Interviewer: Our target is a DUF3574 domain-containing protein from Niabella, and the binder is an antibody Fv.

The target sequence: MAVPKQIAAVMMAVALLAGCATTQRTDLYFGRNIPGGGQVTEQQWKAFSDSILTPAFSGGYTETDAQGKWLDPGIGKTITEDTKVVTVIGKRSAKRNKQLNRVTEAYINRFNQQAVLRVDGKVRQWFIMKKAIN

The starting antibody: VH: QVQLVQSGAEVKKPGSSVKVSCKASGYTFEFYNTHWVRQAPGQGLEWMGWIFAHDDTTQYNEKFKGRVTITADKSTSTAYMELSSLRSEDTAVYYCARLSPLGSYWGQGTTVTVSS VL: DIQMTQSPSSLSASVGDRVTITCKASQNIRSRFAWYQQKPGKAPKSLISSASTLQSGVPSRFSGSGSGTDFTLTISSLQPEDFATYFCQQGYSQRRTFGQGTKVEIK

A model of the two together, with the target as the first chain:
Amino acid sequence: MAVPKQIAAVMMAVALLAGCATTQRTDLYFGRNIPGGGQVTEQQWKAFSDSILTPAFSGGYTETDAQGKWLDPGIGKTITEDTKVVTVIGKRSAKRNKQLNRVTEAYINRFNQQAVLRVDGKVRQWFIMKKAIN
Amino acid sequence: QVQLVQSGAEVKKPGSSVKVSCKASGYTFEFYNTHWVRQAPGQGLEWMGWIFAHDDTTQYNEKFKGRVTITADKSTSTAYMELSSLRSEDTAVYYCARLSPLGSYWGQGTTVTVSS
Amino acid sequence: DIQMTQSPSSLSASVGDRVTITCKASQNIRSRFAWYQQKPGKAPKSLISSASTLQSGVPSRFSGSGSGTDFTLTISSLQPEDFATYFCQQGYSQRRTFGQGTKVEIK
């Protein structure tokens, strides 16, 4: 039995739509320098992550300690800033994007930040399971 | 639309307290610092403090420390400023404001008059 | 606290004049700086954020410049609705401070 052209076109259209709901990795770069004084402390970060990040990304996220570095053209020196990198992996959706925007907005306003760098990438994810032997 | 609506004018006697409310709408209130700023007649603007309503973190201008208390109610999106032990020099217009790095929004102001 | 010193404290000008108001910060605040306009009986209105970014609905005759410690508000051609008091504000510290204001009056 041959597959009609209309069924083949529908299956290709469904595949294209399914491709639009792909798994997305988002990295958020939370710089810890507070303009006008000090840094976001570990206690302040813990409070922010526990009360704002965890509820927004209840399926899980990863934190990484890092250092941001750049050249300040005004003074000709390398700036180093302690940074929390938050990685969130999940299916792309309007709801997920809204949560990413809300948590970055909260950080910017709470800690007087100018911006939070967001980097998105398309990824594949799967869990590697214990394989039965024999 | 972002909007901050304050409670009405108050006339108070020296030694008493005043509590001004500021109801926010059009944004996620608890994720922004709400600032309180006052302006005495013919004078400039004087920052009093802020609250981050999500966790009730506050910071105060030390000039007012001990007399000012800033609180918030997340469920009603309302910030409050209470000033105690009022003096005649506390006569001013009191503003709540969202003073974010990308722009600011102000309440309409609340006139507090302290007189015998 | 970061002190903001505004000058002049007042000025008289005619419609069509170019008006310049300056503000000096007591320390480097980068571009974490704003200008406000205030008319009698009204709340301050945001004109400029981040030292030079015009706020929505603000006429292009307003411009801001500067970074670090020295900041300038310029009105290229003064209009009747521009007679008001202007305030600078530093947003570098979470503890906001304001300049004392500049009253722009009709000559």

Where is the site?

Designer: It spans helical residues Ser51, Ile52 and much of Arg102 to Phe111, plus loop residues Pro35, Gly36 and Asn112 to Gln114. I label antibody residues heavy or light, numbered sequentially along each chain; unlabelled residues are the target's. All structures and effects on binding here are computed, not measured.

Interviewer: What comes of heavy Tyr32→Val/light Arg32→Tyr?

Designer: The pair is predicted to boost binding and becomes the running best. Heavy Val32 still rests against target Glu105 and Asn109, without the tyrosine's hydrogen bond to Glu105. Light Tyr32 trades the arginine's hydrogen bonds to Asn112 for packing on Pro35 and Gln114, and heavy Asn33 loses its bond to the Asn109 backbone. The new packing may outweigh those losses, though neither mutation can be credited alone.

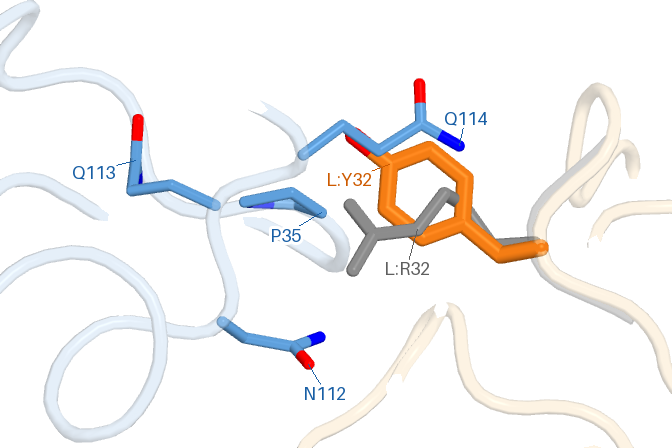
Light Arg32→Tyr near target Pro35, Asn112 and Gln114, with the old side chain gray, the new one orange and target residues blue. Dashes in these pictures mark polar contacts in a single prediction; the text counts only contacts that most of the models share.

Interviewer: On that background, what about light Gln94→Leu/Arg96→Leu?

Designer: Computed binding goes down, so both are dropped. Light Leu94 still touches Asn112 but cannot make the glutamine's hydrogen bond to the Arg110 backbone. Light Arg96 bonded to Asn112, whereas its replacement finds no lasting contact. This patch seems to prefer polar partners.

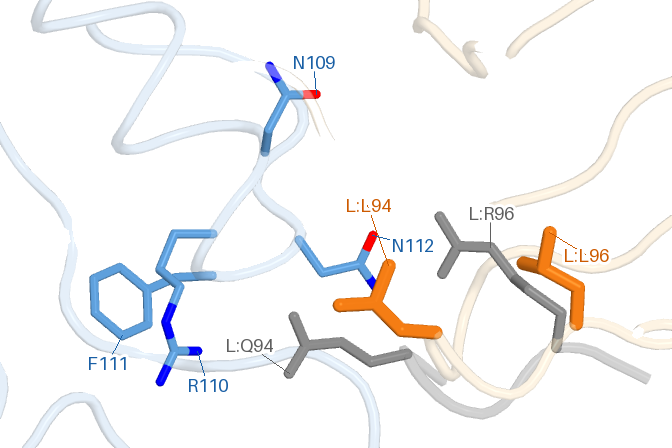
Light Gln94→Leu/Arg96→Leu beside target Asn109 through Asn112.

Interviewer: And heavy Phe52→Glu/light Tyr92→Ser?

Designer: That step is predicted to be strongly deleterious and is discarded. Heavy Phe52 lay against Ile52 and Arg110, and light Tyr92 against Pro35 and Gly36. Losing both rings plausibly removes important packing, but the mutant cannot be placed reliably on the target, so its contacts are unknown.

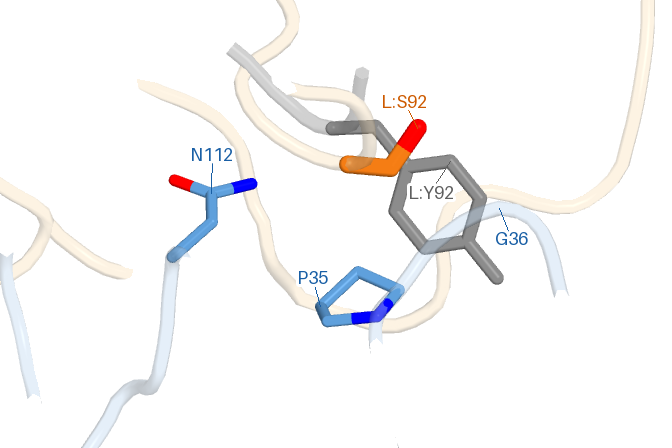
Light Tyr92→Ser with target Pro35, Gly36 and Asn112.

Interviewer: How does heavy Phe31→Thr fare?

Designer: It is predicted to diminish binding, and phenylalanine stays. The ring reaches Ile52, Arg102 and Ala106, while threonine touches only Ala106. It is probably too small to span this helical surface.

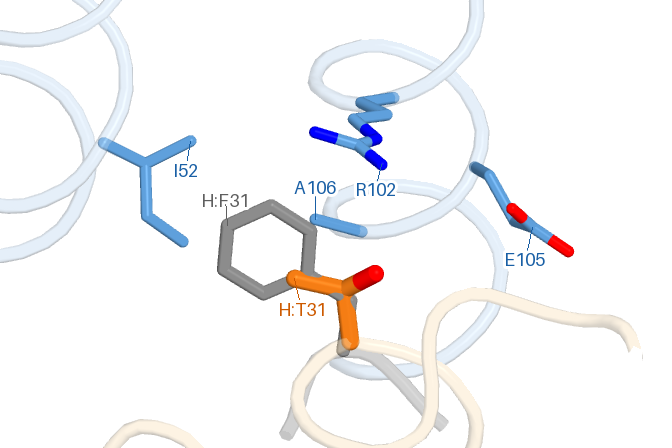
Heavy Phe31→Thr among target Ile52, Arg102 and Ala106.

Interviewer: What does heavy Thr28→Gln do?

Designer: Computed binding falls sharply, so the running best stands. Threonine hydrogen-bonds to target Arg102, and the longer glutamine merely leans on it. The lost bond may contribute, but the contacts hardly explain so large a drop.

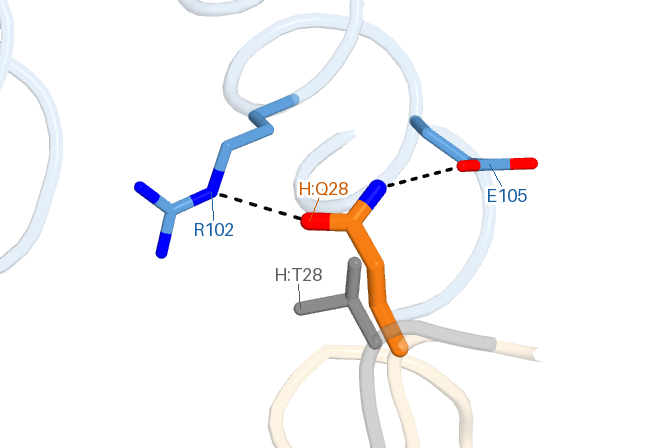
Heavy Thr28→Gln near target Arg102 and Glu105.

Interviewer: What about light Tyr92→Phe?

Designer: It is predicted to be neutral and is not adopted. Either ring covers Pro35 and Gly36, and the residue's backbone still bonds to Asn112. Phenylalanine adds a backbone-to-backbone hydrogen bond with Gly36, without evident benefit. The hydroxyl looks dispensable.

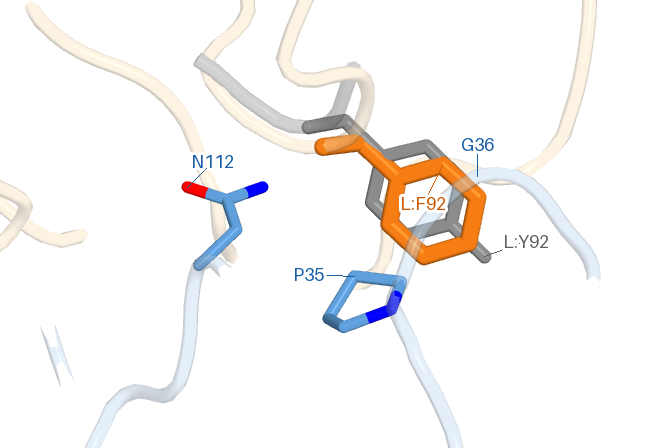
Light Tyr92→Phe beside target Pro35, Gly36 and Asn112.

Interviewer: And light Ser50→His?

Designer: Computed binding holds about level, so serine remains. It only grazes target Gln114, while histidine packs there and forms a hydrogen bond. That bond may simply replace one with water, leaving little net gain.

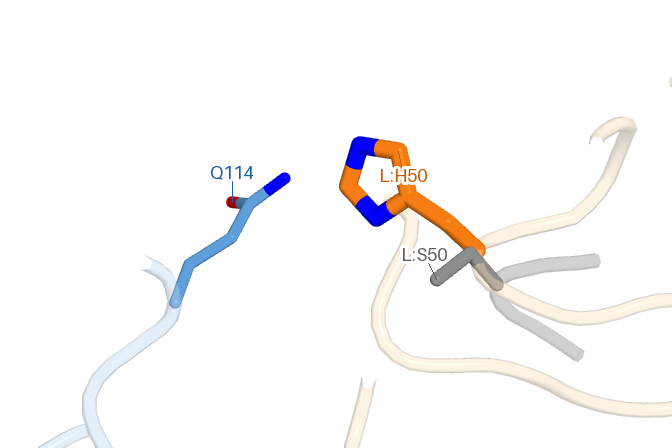
Light Ser50→His with target Gln114.

Interviewer: What happens with heavy Thr57→Asp?

Designer: It is predicted to diminish binding greatly and is set aside. Threonine's packing against Arg110 gives way to a salt bridge. Elsewhere, heavy Asn33 regains its bond to Asn109, but heavy Val32 loses contact with Glu105 and heavy His54 loses a hydrogen bond to Ser51. The charge pair perhaps shifts the fit, or fails to repay the cost of shedding water.

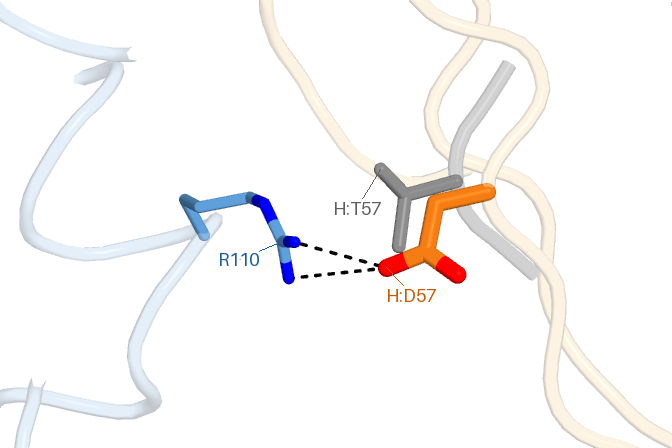
Heavy Thr57→Asp next to target Arg110.

Interviewer: How about light Gln94→Asn?

Designer: Computed binding goes down steeply, and glutamine is retained. Asparagine still meets Asn112, but the hydrogen bond to the Arg110 backbone disappears. It offers the same amide on a side chain one carbon shorter, so reach appears to matter as well as polarity.

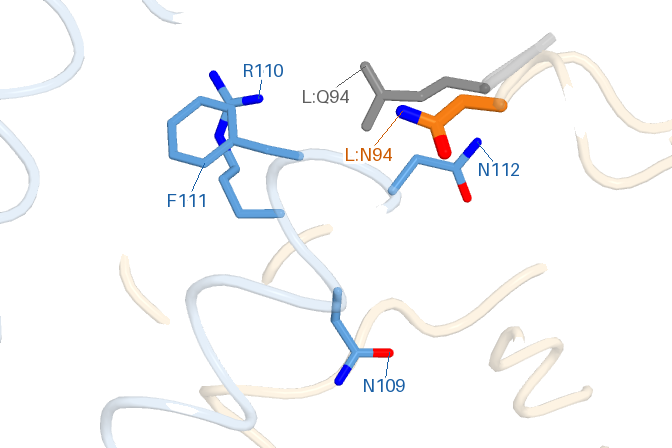
Light Gln94→Asn alongside target Asn109 through Asn112.

Interviewer: And light Arg96→Ser?

Designer: This is predicted to be deleterious, so arginine stays. Like leucine earlier, serine loses the hydrogen bond to Asn112 and has no stable contact, presumably lacking a donor that reaches. Bonds gained from heavy Asn33 to Asn109 and from light Tyr92 to Gly36 apparently do not compensate.

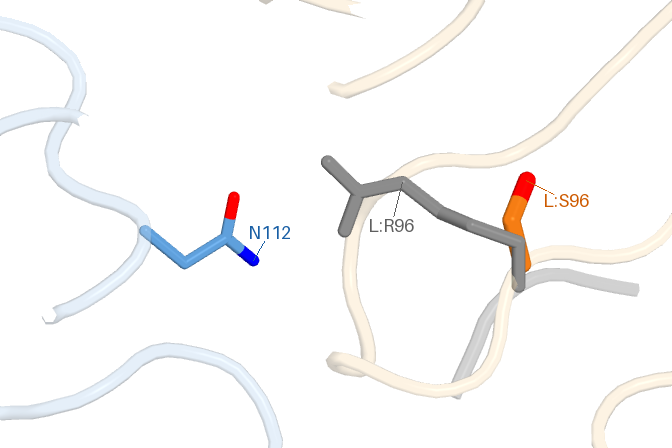
Light Arg96→Ser near target Asn112.

Interviewer: What follows from heavy Val32→His/Asn33→Tyr?

Designer: A large fall in computed binding, so neither is kept. Histidine adds hydrogen bonds to Glu105 and Asn109, where valine only packed. Tyrosine presses on Asn109 and Arg110, which asparagine scarcely reached, and bonds to Arg110; heavy Asp55 also gains a salt bridge there. However, heavy Phe31 leaves Arg102, heavy Phe52 leaves Ile52, and light Gln94 loses its bond to the Arg110 backbone. The bulkier pair may displace contacts worth more than those it adds.

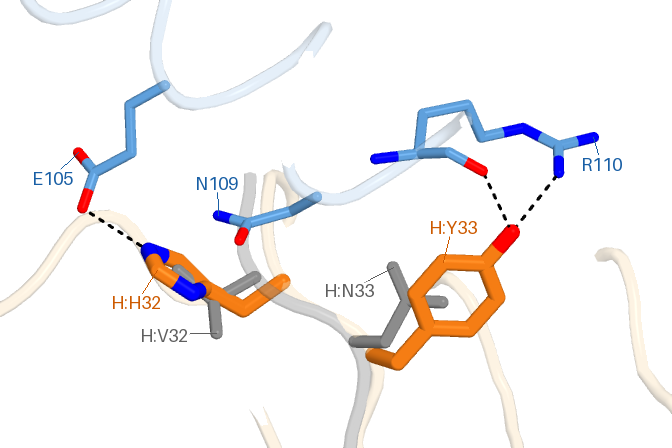
Heavy Val32→His/Asn33→Tyr with target Glu105, Asn109 and Arg110.

Interviewer: What about light Tyr32→Met?

Designer: Computed binding goes up, making this the running best. Methionine lies against Pro35 and Gln114 just as tyrosine did, while heavy Phe52 loses touch with Ile52. A flexible side chain may fit that surface more comfortably, but the contacts alone do not explain the gain.

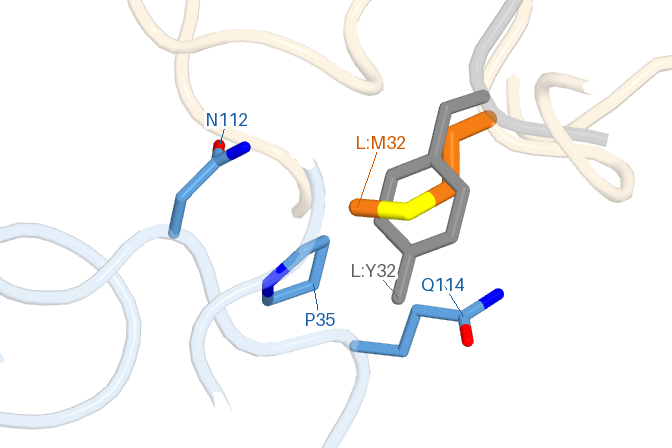
Light Tyr32→Met among target Pro35, Asn112 and Gln114.

Interviewer: From there, how does heavy His54→Trp/light Tyr92→Arg fare?

Designer: The step is predicted to be strongly deleterious and is not carried forward. Tryptophan keeps histidine's packing on Ser51 and Ile52 but loses the hydrogen bond to Ser51. Light Arg92 retains the Pro35 and Asn112 contacts but gives up Gly36. Either loss could matter, despite a salt bridge gained between light Arg30 and target Asp72.

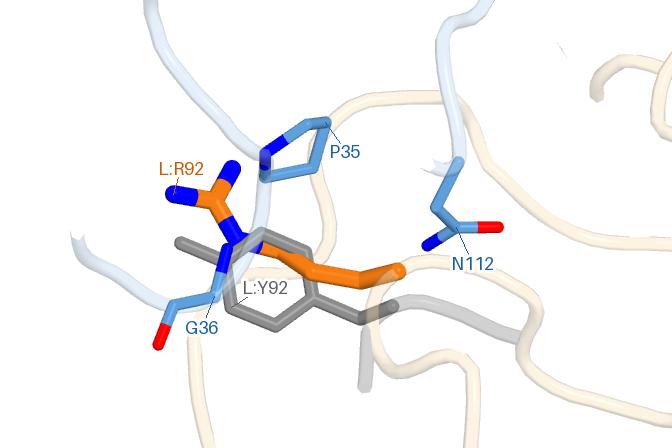
Light Tyr92→Arg near target Pro35, Gly36 and Asn112.

Interviewer: And heavy Thr28→Tyr?

Designer: The prediction is neutral, so threonine remains. In this running best it only brushes Arg102, whereas tyrosine packs against it. Heavy Phe52 gains contact with Ala106 and heavy Val32 loses Asn109, so the changes may cancel.

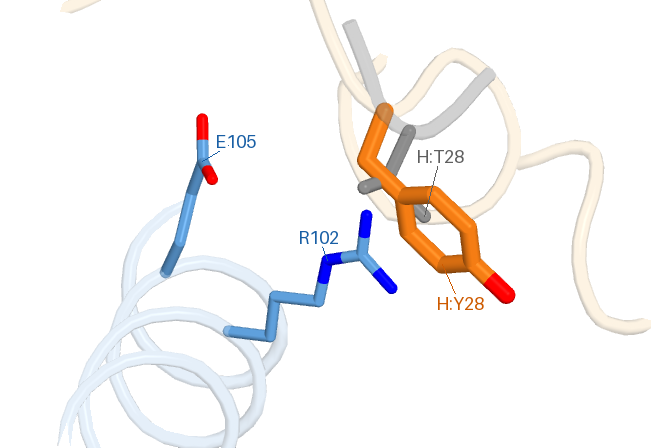
Heavy Thr28→Tyr beside target Arg102 and Glu105.

Interviewer: What does heavy Phe52→Gln/Leu102→Thr do?

Designer: It is predicted to diminish binding markedly, and both are dropped. Glutamine stays against Arg110 and adds hydrogen bonds to it and the Ala106 backbone, while heavy Asp55 gains a salt bridge to Arg110. Threonine loses leucine's faint contact with Glu105 and Ile108. Meanwhile, heavy Phe31 loses its backbone bond to Asn109, and heavy His54 its packing on Ser51. Added polar contacts again seem a poor trade, though the two mutations cannot be separated.

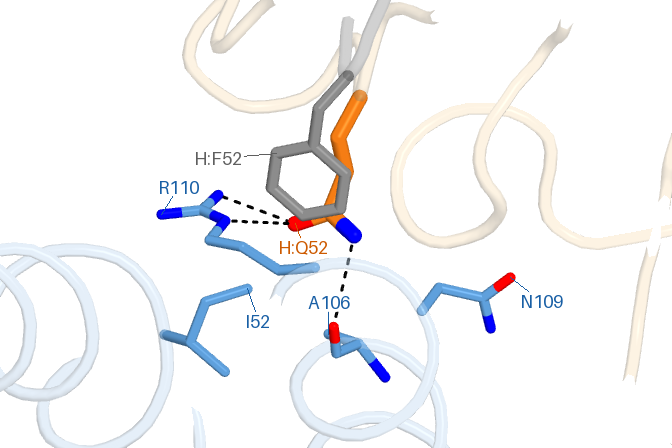
Heavy Phe52→Gln with target Ile52, Ala106, Asn109 and Arg110.

Interviewer: And heavy Phe52→Trp?

Designer: Computed binding is essentially unchanged, and phenylalanine stays. The larger ring extends from Arg110 to Ile52 and Ala106, but heavy Thr57 loses its contact with Arg110. Either aromatic seems acceptable.

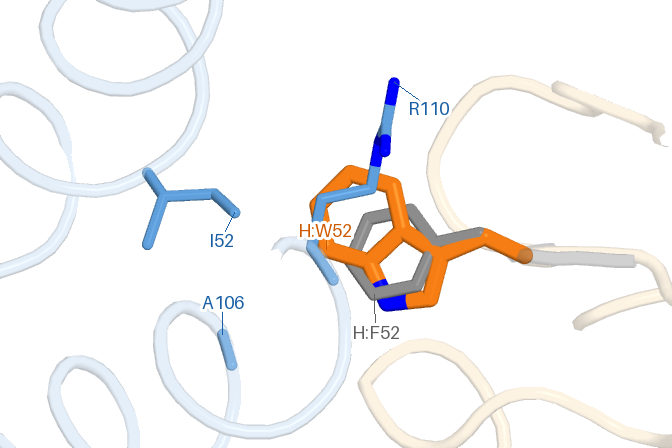
Heavy Phe52→Trp among target Ile52, Ala106 and Arg110.

Interviewer: Which design is best overall?

Designer: The one carrying heavy Tyr32→Val/light Arg32→Met. It is predicted to bind far better than the start, with a confidently modelled interface.

Its sequence: VH: QVQLVQSGAEVKKPGSSVKVSCKASGYTFEFVNTHWVRQAPGQGLEWMGWIFAHDDTTQYNEKFKGRVTITADKSTSTAYMELSSLRSEDTAVYYCARLSPLGSYWGQGTTVTVSS VL: DIQMTQSPSSLSASVGDRVTITCKASQNIRSMFAWYQQKPGKAPKSLISSASTLQSGVPSRFSGSGSGTDFTLTISSLQPEDFATYFCQQGYSQRRTFGQGTKVEIK

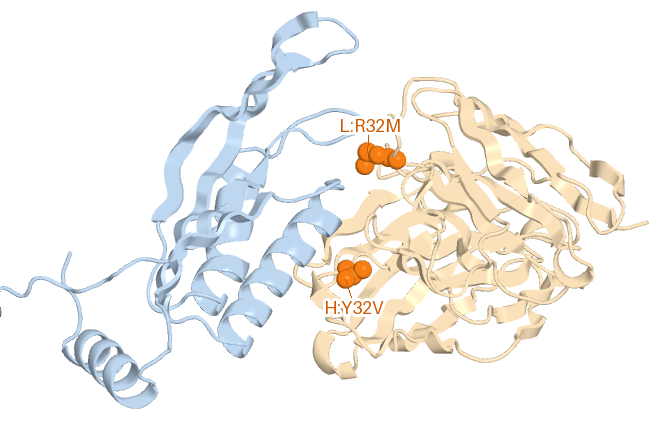
The whole final complex, with the target pale blue, the binder pale orange and side chains that differ from the start as orange spheres.

Interviewer: So what does this target want from a binder?

Designer: On the helices, the predictions favor aromatics at heavy 31, across Ile52, Arg102 and Ala106, and at heavy 52, against Arg110. They support keeping compact heavy Val32 and Thr57, with heavy His54 bonding to Ser51. Heavy Arg98, Ser100 and Pro101 also meet Glu105, Asn109 and Ile108 respectively, although no step varies them.

On the loops, they favor methionine at light 32 and an aromatic ring at light 92, both over Pro35. Long hydrogen-bond donors suit light 94 and 96, where glutamine reaches the Arg110 backbone and arginine reaches Asn112.

They argue against shortening those donors, shrinking heavy Phe31, enlarging heavy 32 and 33 together, or placing glutamine at heavy 28. Extra polar contacts to Arg110 also call for caution: every step that adds them loses contacts elsewhere and is predicted to bind far worse.